# Nanobody vs. a bacterial response regulator: working through the interface swap by swap

The chemical problem here is a mixed surface. The target, a bacterial response regulator, offers a greasy patch with positive charges on one side and several acids on the other. A binder has to bury oily side chains without stranding polar ones, and put the right charge at each edge.

All structures and binding outcomes here are computed, not measured, so any of them may be wrong.

Target sequence: MSEKKLVLIVEDEPDVSSFLTILLEDNGFTTDIAGNGREGMEQAAKLHPDLITLDISMPEESGLKMYKLLKENDDLKDIPVAVVTGITPEFKRFIEQHRKLPAPEAYFEKPIDKAEFIDTAKELTGQKS

Starting nanobody, the first parent sequence: QVQLVESGGGLVQAGGSLRLSCAASGFTGDILSVYWYRQAPGKEREWVAAIILFLDLTRYADSVKGRFTISRDNAKNTVYLQMNSLKPEDTAVYYCNVRAEENYYGTVQYWGQGTQVTVSA

Backbone model:
């Protein structure tokens, strides 16, 4: 009997979080949603999800701040992070400025390719296909 | 002037290999990522592989994992798709999609015109 893997979706746009919820749950995952980086950090610590999808295009660099906090937190840094972004060079510039931070486990530019996203989520969580 | 030139397609027997190239020129900003897609007649275009250049991160569709490898040659500004152990179901037109910085403010996508890959039984 396999146990469903939990994905924490950190996204401030309800249409995007609903899309990701439906996509992941149709493919055997459970999900929870955080609307910003602060809530995301609280939920990551509480739930210890198997994967975090993190929208770095959220206002006030909320997603970038959360990314840094996650990767610097000894209790949370091993949770795989899939970065989700609009088509902008923002994350590239962030990584170039913070070269000591590890790269994310996955990176998706909106609009997300469903097959790529699900295949990656299964790989990162160890979920059986 | 931005140009994408795909090449390396052709006819090959099942079990054979081909190497596709996506050569990019005329870009003013950095190339961020390169995606490969394919489309068989009468089917929807499907994602095959991607490389995120500034992260050195590669991803593959389940149908091609272990058989296809994406790589790059920065000196030639070229991304390759090495296709090994080809199957008849790999027959399709293969497209590269290049996503690049545009003038600092945003990004832009470019599509190649495609290269035919035909795998005979």
């Amino acid at each position: 009997m396999s146990e469903k893997k939990l994905v924490l979706i950190v996204e401030d746009e309800p249409d995007v979080s609903s899309f990701l919820t439906i996509l992941l749950e149709d493919n055997g995952f459970t999900t929870d949603i955080a609307g910003n980086g602060r809530e995301g950090m609280e939920q990551a610590a509480k739930l210890h999800p198997d994967l975090i999808t993190l929208d770095i295009s959220m206002p006030e660099e909320s997603g970038l701040k959360m990314y840094k906090l996650l990767k610097e937190n000894d209790d949370l840094k091993d949770i795989p992070v899939a970065v989700v972004t609009g088509i902008t060079p923002e994350f590239k510039r962030f990584i170039e400025q913070h070269r000591k931070l590890p790269a994310p486990e996955a990176y998706f530019e909106k609009p997300i390719d469903k097959a790529e996203f699900i295949d990656t989520a299964k790989e990162l969580t160890g979920q059986k296909s | 002037q931005v140009q994408l030139v795909e090449s390396g397609g052709g006819l090959v027997q099942a079990g054979g290999s081909l190497r596709l190239s996506c050569a990019a020129s005329g870009f003013t900003g950095d190339i961020l990522s390169v995606y490969w897609y394919r489309q068989a007649p009468g089917k929807e275009r499907e994602w095959v592989a991607a490389i995120i250049l500034f992260l050195d991160l590669t991803r593959y569709a389940d149908s091609v994992k272990g058989r296809f490898t994406i790589s790059r040659d920065n000196a030639k500004n070229t991304v390759y798709l090495q296709m090994n152990s080809l199957k008849p179901e790999d027959t399709a037109v293969y497209y590269c999609n290049v996503r690049a910085e545009e003038n600092y403010y945003g990004t832009v996508q470019y599509w190649g015109q495609g290269t035919q890959v035909t795998v005979s039984a």

Numbering is sequential along each chain. On the target, F91, I95, P104, A106 and Y107 supply the greasy surface, K92 and R93 the positive charge, and E105, E109, E116, D119 and E123 the negative charge. On the nanobody, CDR2 lies over the greasy part, while CDR1 and CDR3 reach both kinds of charge.

## F54A/L57V

Both swaps trim CDR2 side chains, and predicted affinity decreases sharply. In the parent sequence, F54 packs against the target's F91, K92 and Y107, while L57 rests on E105 and A106. The variant has no reliable modelled pose, so its new contacts can't be read. Lost greasy surface is a plausible reason, but the two swaps can't be separated. The parent sequence stays.

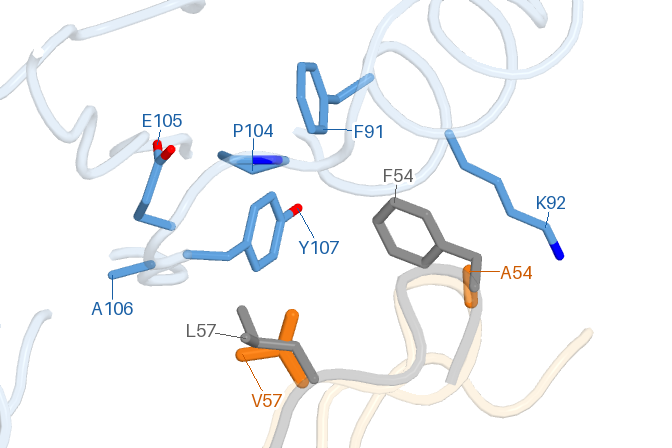
F54A/L57V in close-up, with the old side chains gray, the new ones orange, and the target's F91, K92, P104, E105, A106 and Y107 blue. These views use one predicted model apiece and draw its polar contacts as dashes; the text counts only contacts that most of the models share.

## D30S/Y104E

D30S is in CDR1 and Y104E in CDR3; together they leave predicted affinity about unchanged. D30 forms a salt bridge with the target's K92 but also sits near the like-charged E96; S30 only grazes K92. Y104 packs on R93 and E104 does not, though the backbone hydrogen bond to R93 survives at this position. Relief from E96 may offset part of the loss, but the contacts don't settle it. The parent sequence is kept.

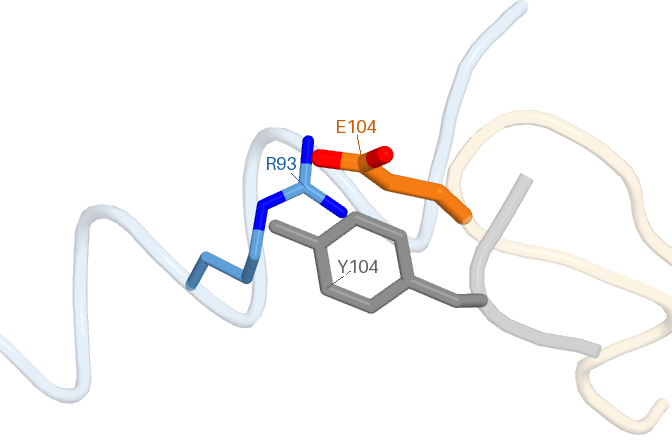
Y104E in close-up, with the target's R93.

## L55T/T107E

With L55T in CDR2 and T107E in CDR3, predicted affinity drops a long way. L55 packs on the target's F91, I95, P104 and Y107, whereas T55 holds no steady contact. T107 hydrogen-bonds to the backbone of I87; E107 bonds to T88 instead and lies near E109, another acid. Lost greasy packing and charge repulsion could both contribute, in unknown shares. This variant isn't carried forward.

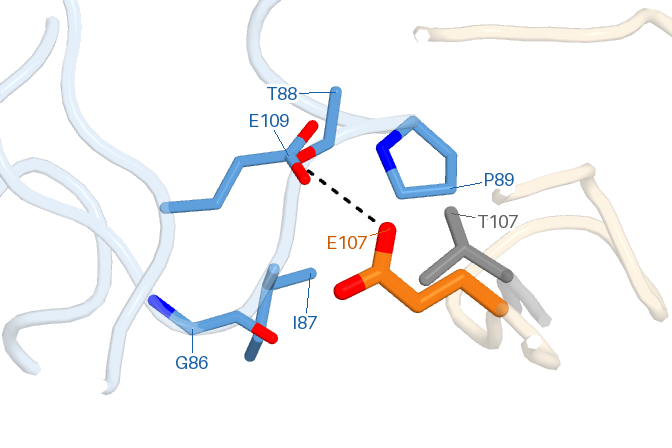
T107E in close-up, with the target's G86, I87, T88, P89 and E109.

## F54P

This single swap in CDR2 brings a large decrease in predicted affinity. F54 starts out against the target's F91, K92 and Y107; with P54 the model gives no trustworthy placement. Proline lacks the broad aromatic ring, which probably matters on this surface. F54 remains in the parent sequence.

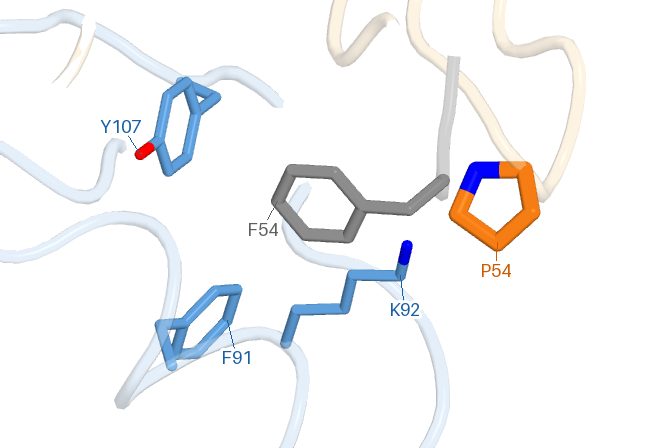
F54P in close-up, with the target's F91, K92 and Y107.

## S33G/A50T

Here predicted affinity increases, with S33G in CDR1 and A50T in CDR2. S33 gives up a hydrogen bond to the target's E109, and G33 touches nothing steadily. A50 merely brushes E116, while T50 hydrogen-bonds to it. That new polar contact with an acid may outweigh the lost one, though the pair was never split. Both swaps enter the parent sequence.

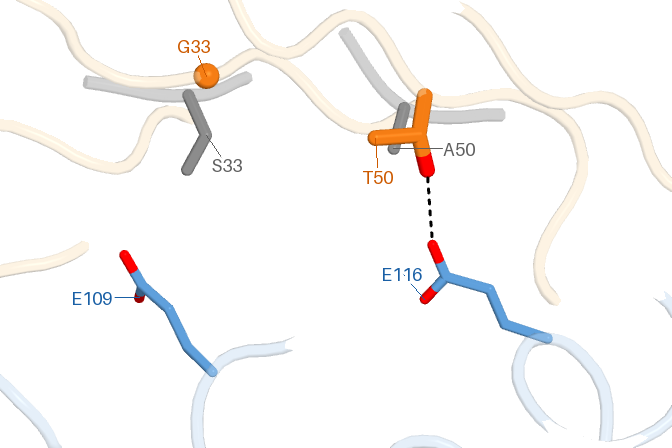
A50T and S33G in close-up, with the target's E109 and E116.

## Y35N/Y104R

Predicted affinity decreases when Y35N in CDR1 is combined with Y104R in CDR3. Y35 has only a faint contact with the target's E116, and N35 has no steady one. Y104 packs on R93; R104 keeps the backbone hydrogen bond but places positive charge beside positive charge. That repulsion is a likely contributor, and E101 also loses its salt bridge with K92. The parent sequence is unchanged.

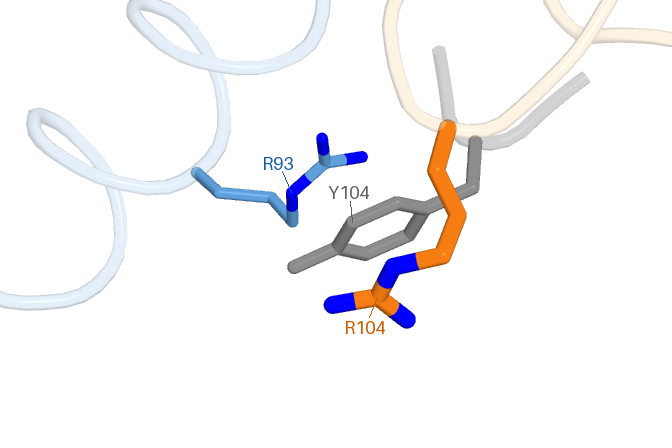
Y104R in close-up, with the target's R93.

## D30F/L55K

This CDR1 and CDR2 pair costs a great deal of predicted affinity. D30 bridges to the target's K92, and L55 packs among F91, I95, P104 and Y107. Neither F30 nor K55 has a dependable modelled position. A charged lysine is a poor match for L55's greasy surroundings, which may explain much of the drop, but D30F could add to it. Neither swap is adopted.

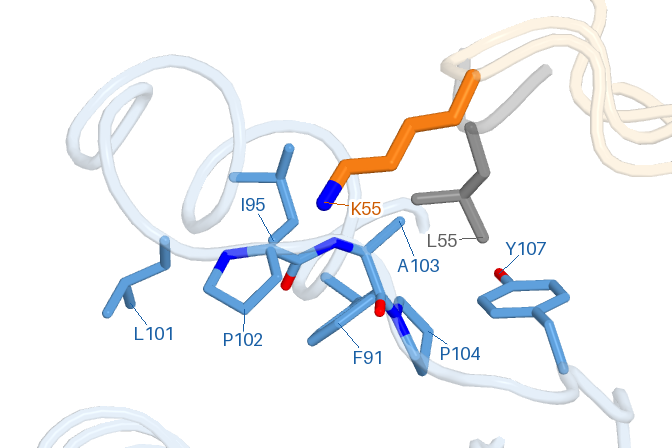
L55K in close-up, the variant laid onto the earlier design's pose, with the target's F91, I95, L101, P102, A103, P104 and Y107.

## R59H

Predicted affinity increases with this lone CDR2 swap. R59 hydrogen-bonds to the backbone of the target's E105; H59 instead packs on A106 and T120. Histidine's flat ring perhaps suits this partly greasy, partly polar spot better than a long charged chain. H59 joins the parent sequence.

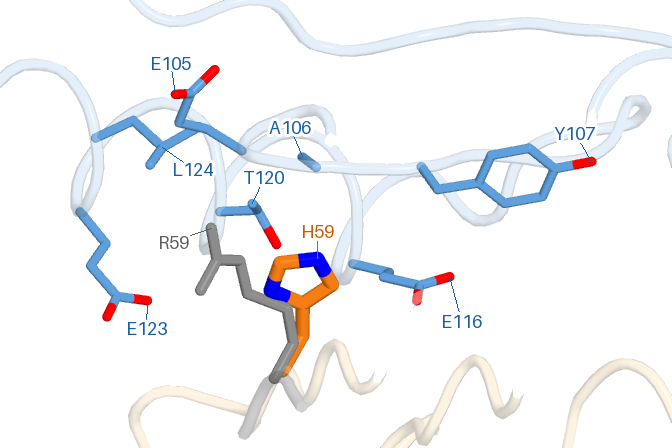
R59H in close-up, with the target's E105, A106, Y107, E116, T120, E123 and L124.

## F54R/N103K

F54R in CDR2 plus N103K in CDR3 produces a steep fall in predicted affinity. F54 now packs on the target's T88, F91, K92 and Y107, while N103 lightly touches P89. The model can't place either replacement with confidence. R54 would bring positive charge to a site that includes K92, a plausible problem, although N103K is mixed in. The parent sequence holds.

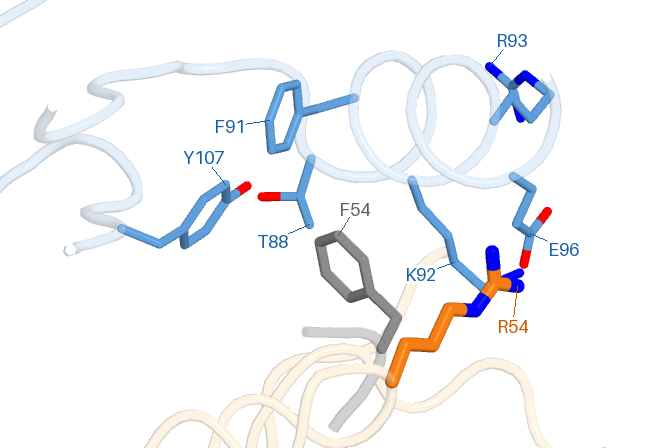
F54R in close-up, the variant laid onto the earlier design's pose, with the target's T88, F91, K92, R93, E96 and Y107.

## G33T/Y105R

Predicted affinity increases for this combination of a CDR1 and a CDR3 swap. G33 makes no steady contact, whereas T33 packs on the target's E109 and hydrogen-bonds to it. Y105 gives up its packing on I87, and R105 touches nothing steadily. The new contact at E109 is the likelier source of the gain, but Y105R can't be ruled out. Both changes are carried forward.

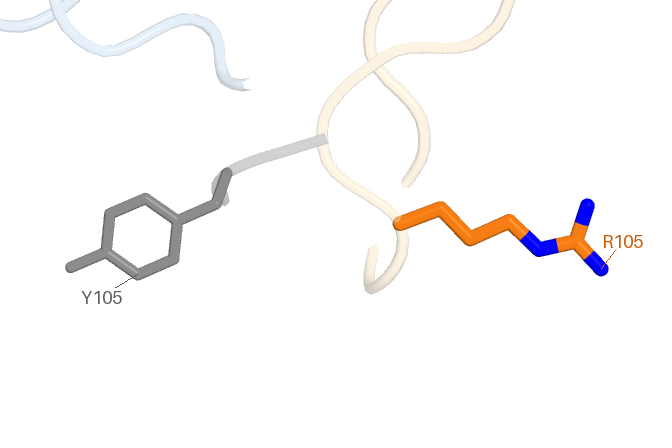
Y105R in close-up, the old binder laid onto the new pose, with no target residue close enough to be drawn.

## F54I

A large decrease in predicted affinity follows this single CDR2 swap. F54 now reaches the target's F91, K92, I95 and Y107; I54 keeps only K92. Isoleucine is greasy but smaller and not aromatic, so oiliness alone seems insufficient here. The parent sequence retains F54.

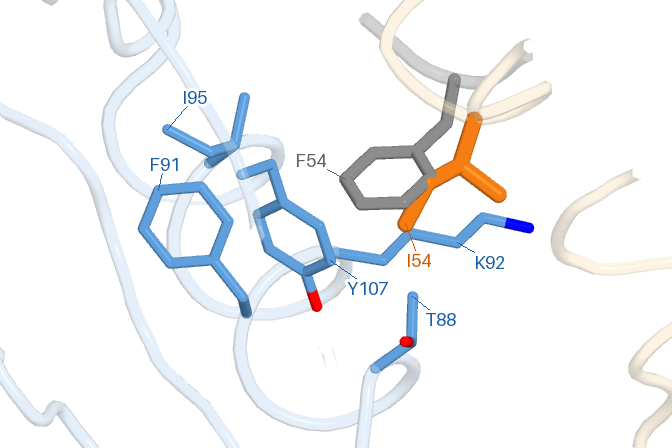
F54I in close-up, with the target's T88, F91, K92, I95 and Y107.

## H59V

Swapping this CDR2 histidine for valine greatly decreases predicted affinity. H59 packs on the target's A106, E116 and T120 and hydrogen-bonds to the backbone of Y107. V59 barely meets T120. Valine is smaller and its side chain can't hydrogen-bond, which fits the loss. H59 stays.

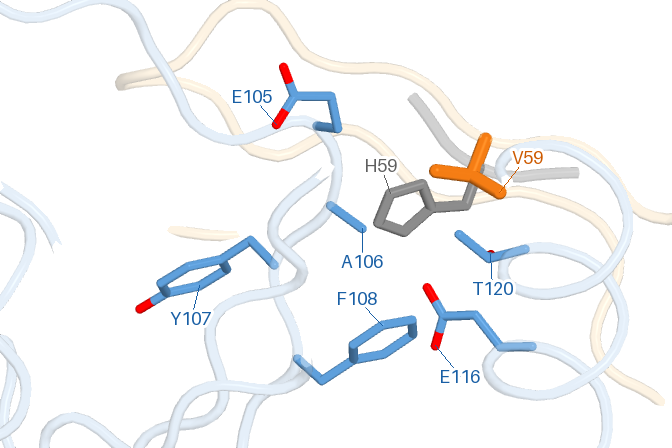
H59V in close-up, with the target's E105, A106, Y107, F108, E116 and T120.

## T33I/T50S

Predicted affinity falls heavily with T33I in CDR1 and T50S in CDR2. I33 still packs on the target's E109, and on Y107 too, but loses T33's hydrogen bond. S50 keeps the one T50 makes to E116. A greasy side chain that leaves an acid unanswered is a reasonable suspect, though T50S isn't cleared. The parent sequence continues as before.

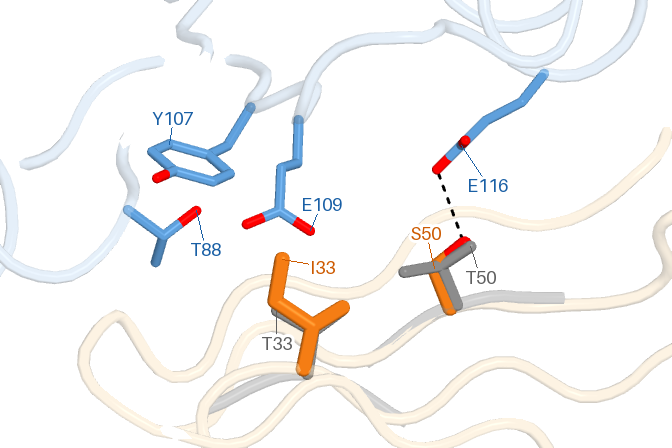
T33I and T50S in close-up, with the target's T88, Y107, E109 and E116.

## Y35M/L55F

Together, these CDR1 and CDR2 swaps strongly decrease predicted affinity. Y35 now hydrogen-bonds to the target's E109; M35 can't replace that bond and just skims E116. F55 actually touches more than L55 did, adding I95 and A103 to F91, P104 and Y107. The lost polar contact may matter, but extra packing at 55 clearly doesn't rescue the pair. Neither swap is kept.

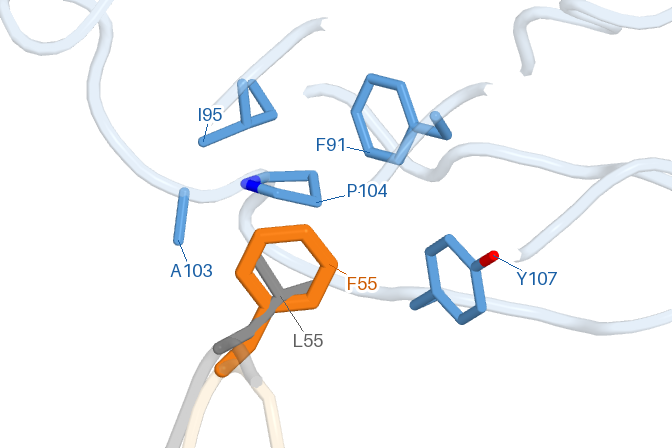
L55F in close-up, with the target's F91, I95, A103, P104 and Y107.

## I52M/L57M

This pair of CDR2 swaps also brings a large decrease in predicted affinity. M52 still packs on the target's Y107, and M57 on E105 and A106, just as the originals do. Nearby, F54 loses I95, H59 loses T120 and D62 loses its packing on D119. The contacts at the swapped positions don't explain the size of the drop. The parent sequence stands.

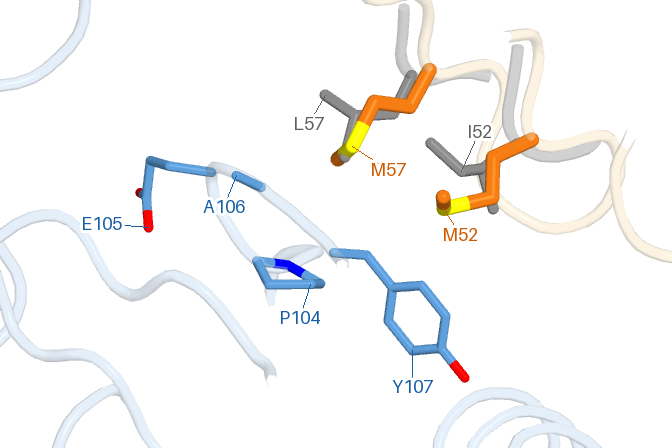
L57M and I52M in close-up, with the target's P104, E105, A106 and Y107.

## Where the design ends up

The overall best is the parent sequence carrying S33T, A50T, R59H and Y105R relative to the start, with a large increase in predicted affinity over it.

Final nanobody: QVQLVESGGGLVQAGGSLRLSCAASGFTGDILTVYWYRQAPGKEREWVATIILFLDLTHYADSVKGRFTISRDNAKNTVYLQMNSLKPEDTAVYYCNVRAEENYRGTVQYWGQGTQVTVSA

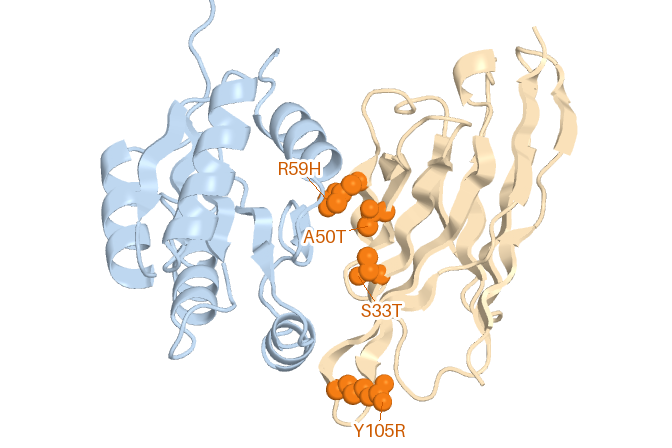
The whole final complex, with the target pale blue, the binder pale orange, and the side chains that differ from the start shown as orange spheres.

## What this target wants from a binder

The predictions favor a large aromatic at 54, against the target's F91, K92, I95 and Y107. Alanine, proline, arginine and isoleucine all fare much worse there, and proline and isoleucine do so alone. Leucine at 55 looks similarly valuable beside F91, P104 and Y107: threonine, lysine and phenylalanine all coincide with large losses, though always with a partner swap. Keeping I52 and L57 is the cautious choice for the same reason.

Position 59 favors histidine, which can both pack and hydrogen-bond; arginine is predicted to be weaker and valine much weaker, each in a single-swap comparison. Near the target's acids, small polar side chains look useful: threonine at 33 facing E109, and threonine at 50 facing E116. Glycine at 33 was tolerated alongside A50T, so that contact helps without being proven essential. Y35 is worth keeping for its bond to E109, with the caveat that its swaps were never tested alone.

At the positive edge, D30 and E101 suit K92, yet D30S cost nothing noticeable alongside Y104E. Avoid adding positive charge beside R93 or negative charge near E109, and don't put charge into the greasy center. Finally, don't judge a swap by contact count alone: L55F gained contacts, and I52M/L57M kept its own, yet both variants were predicted to bind far more weakly.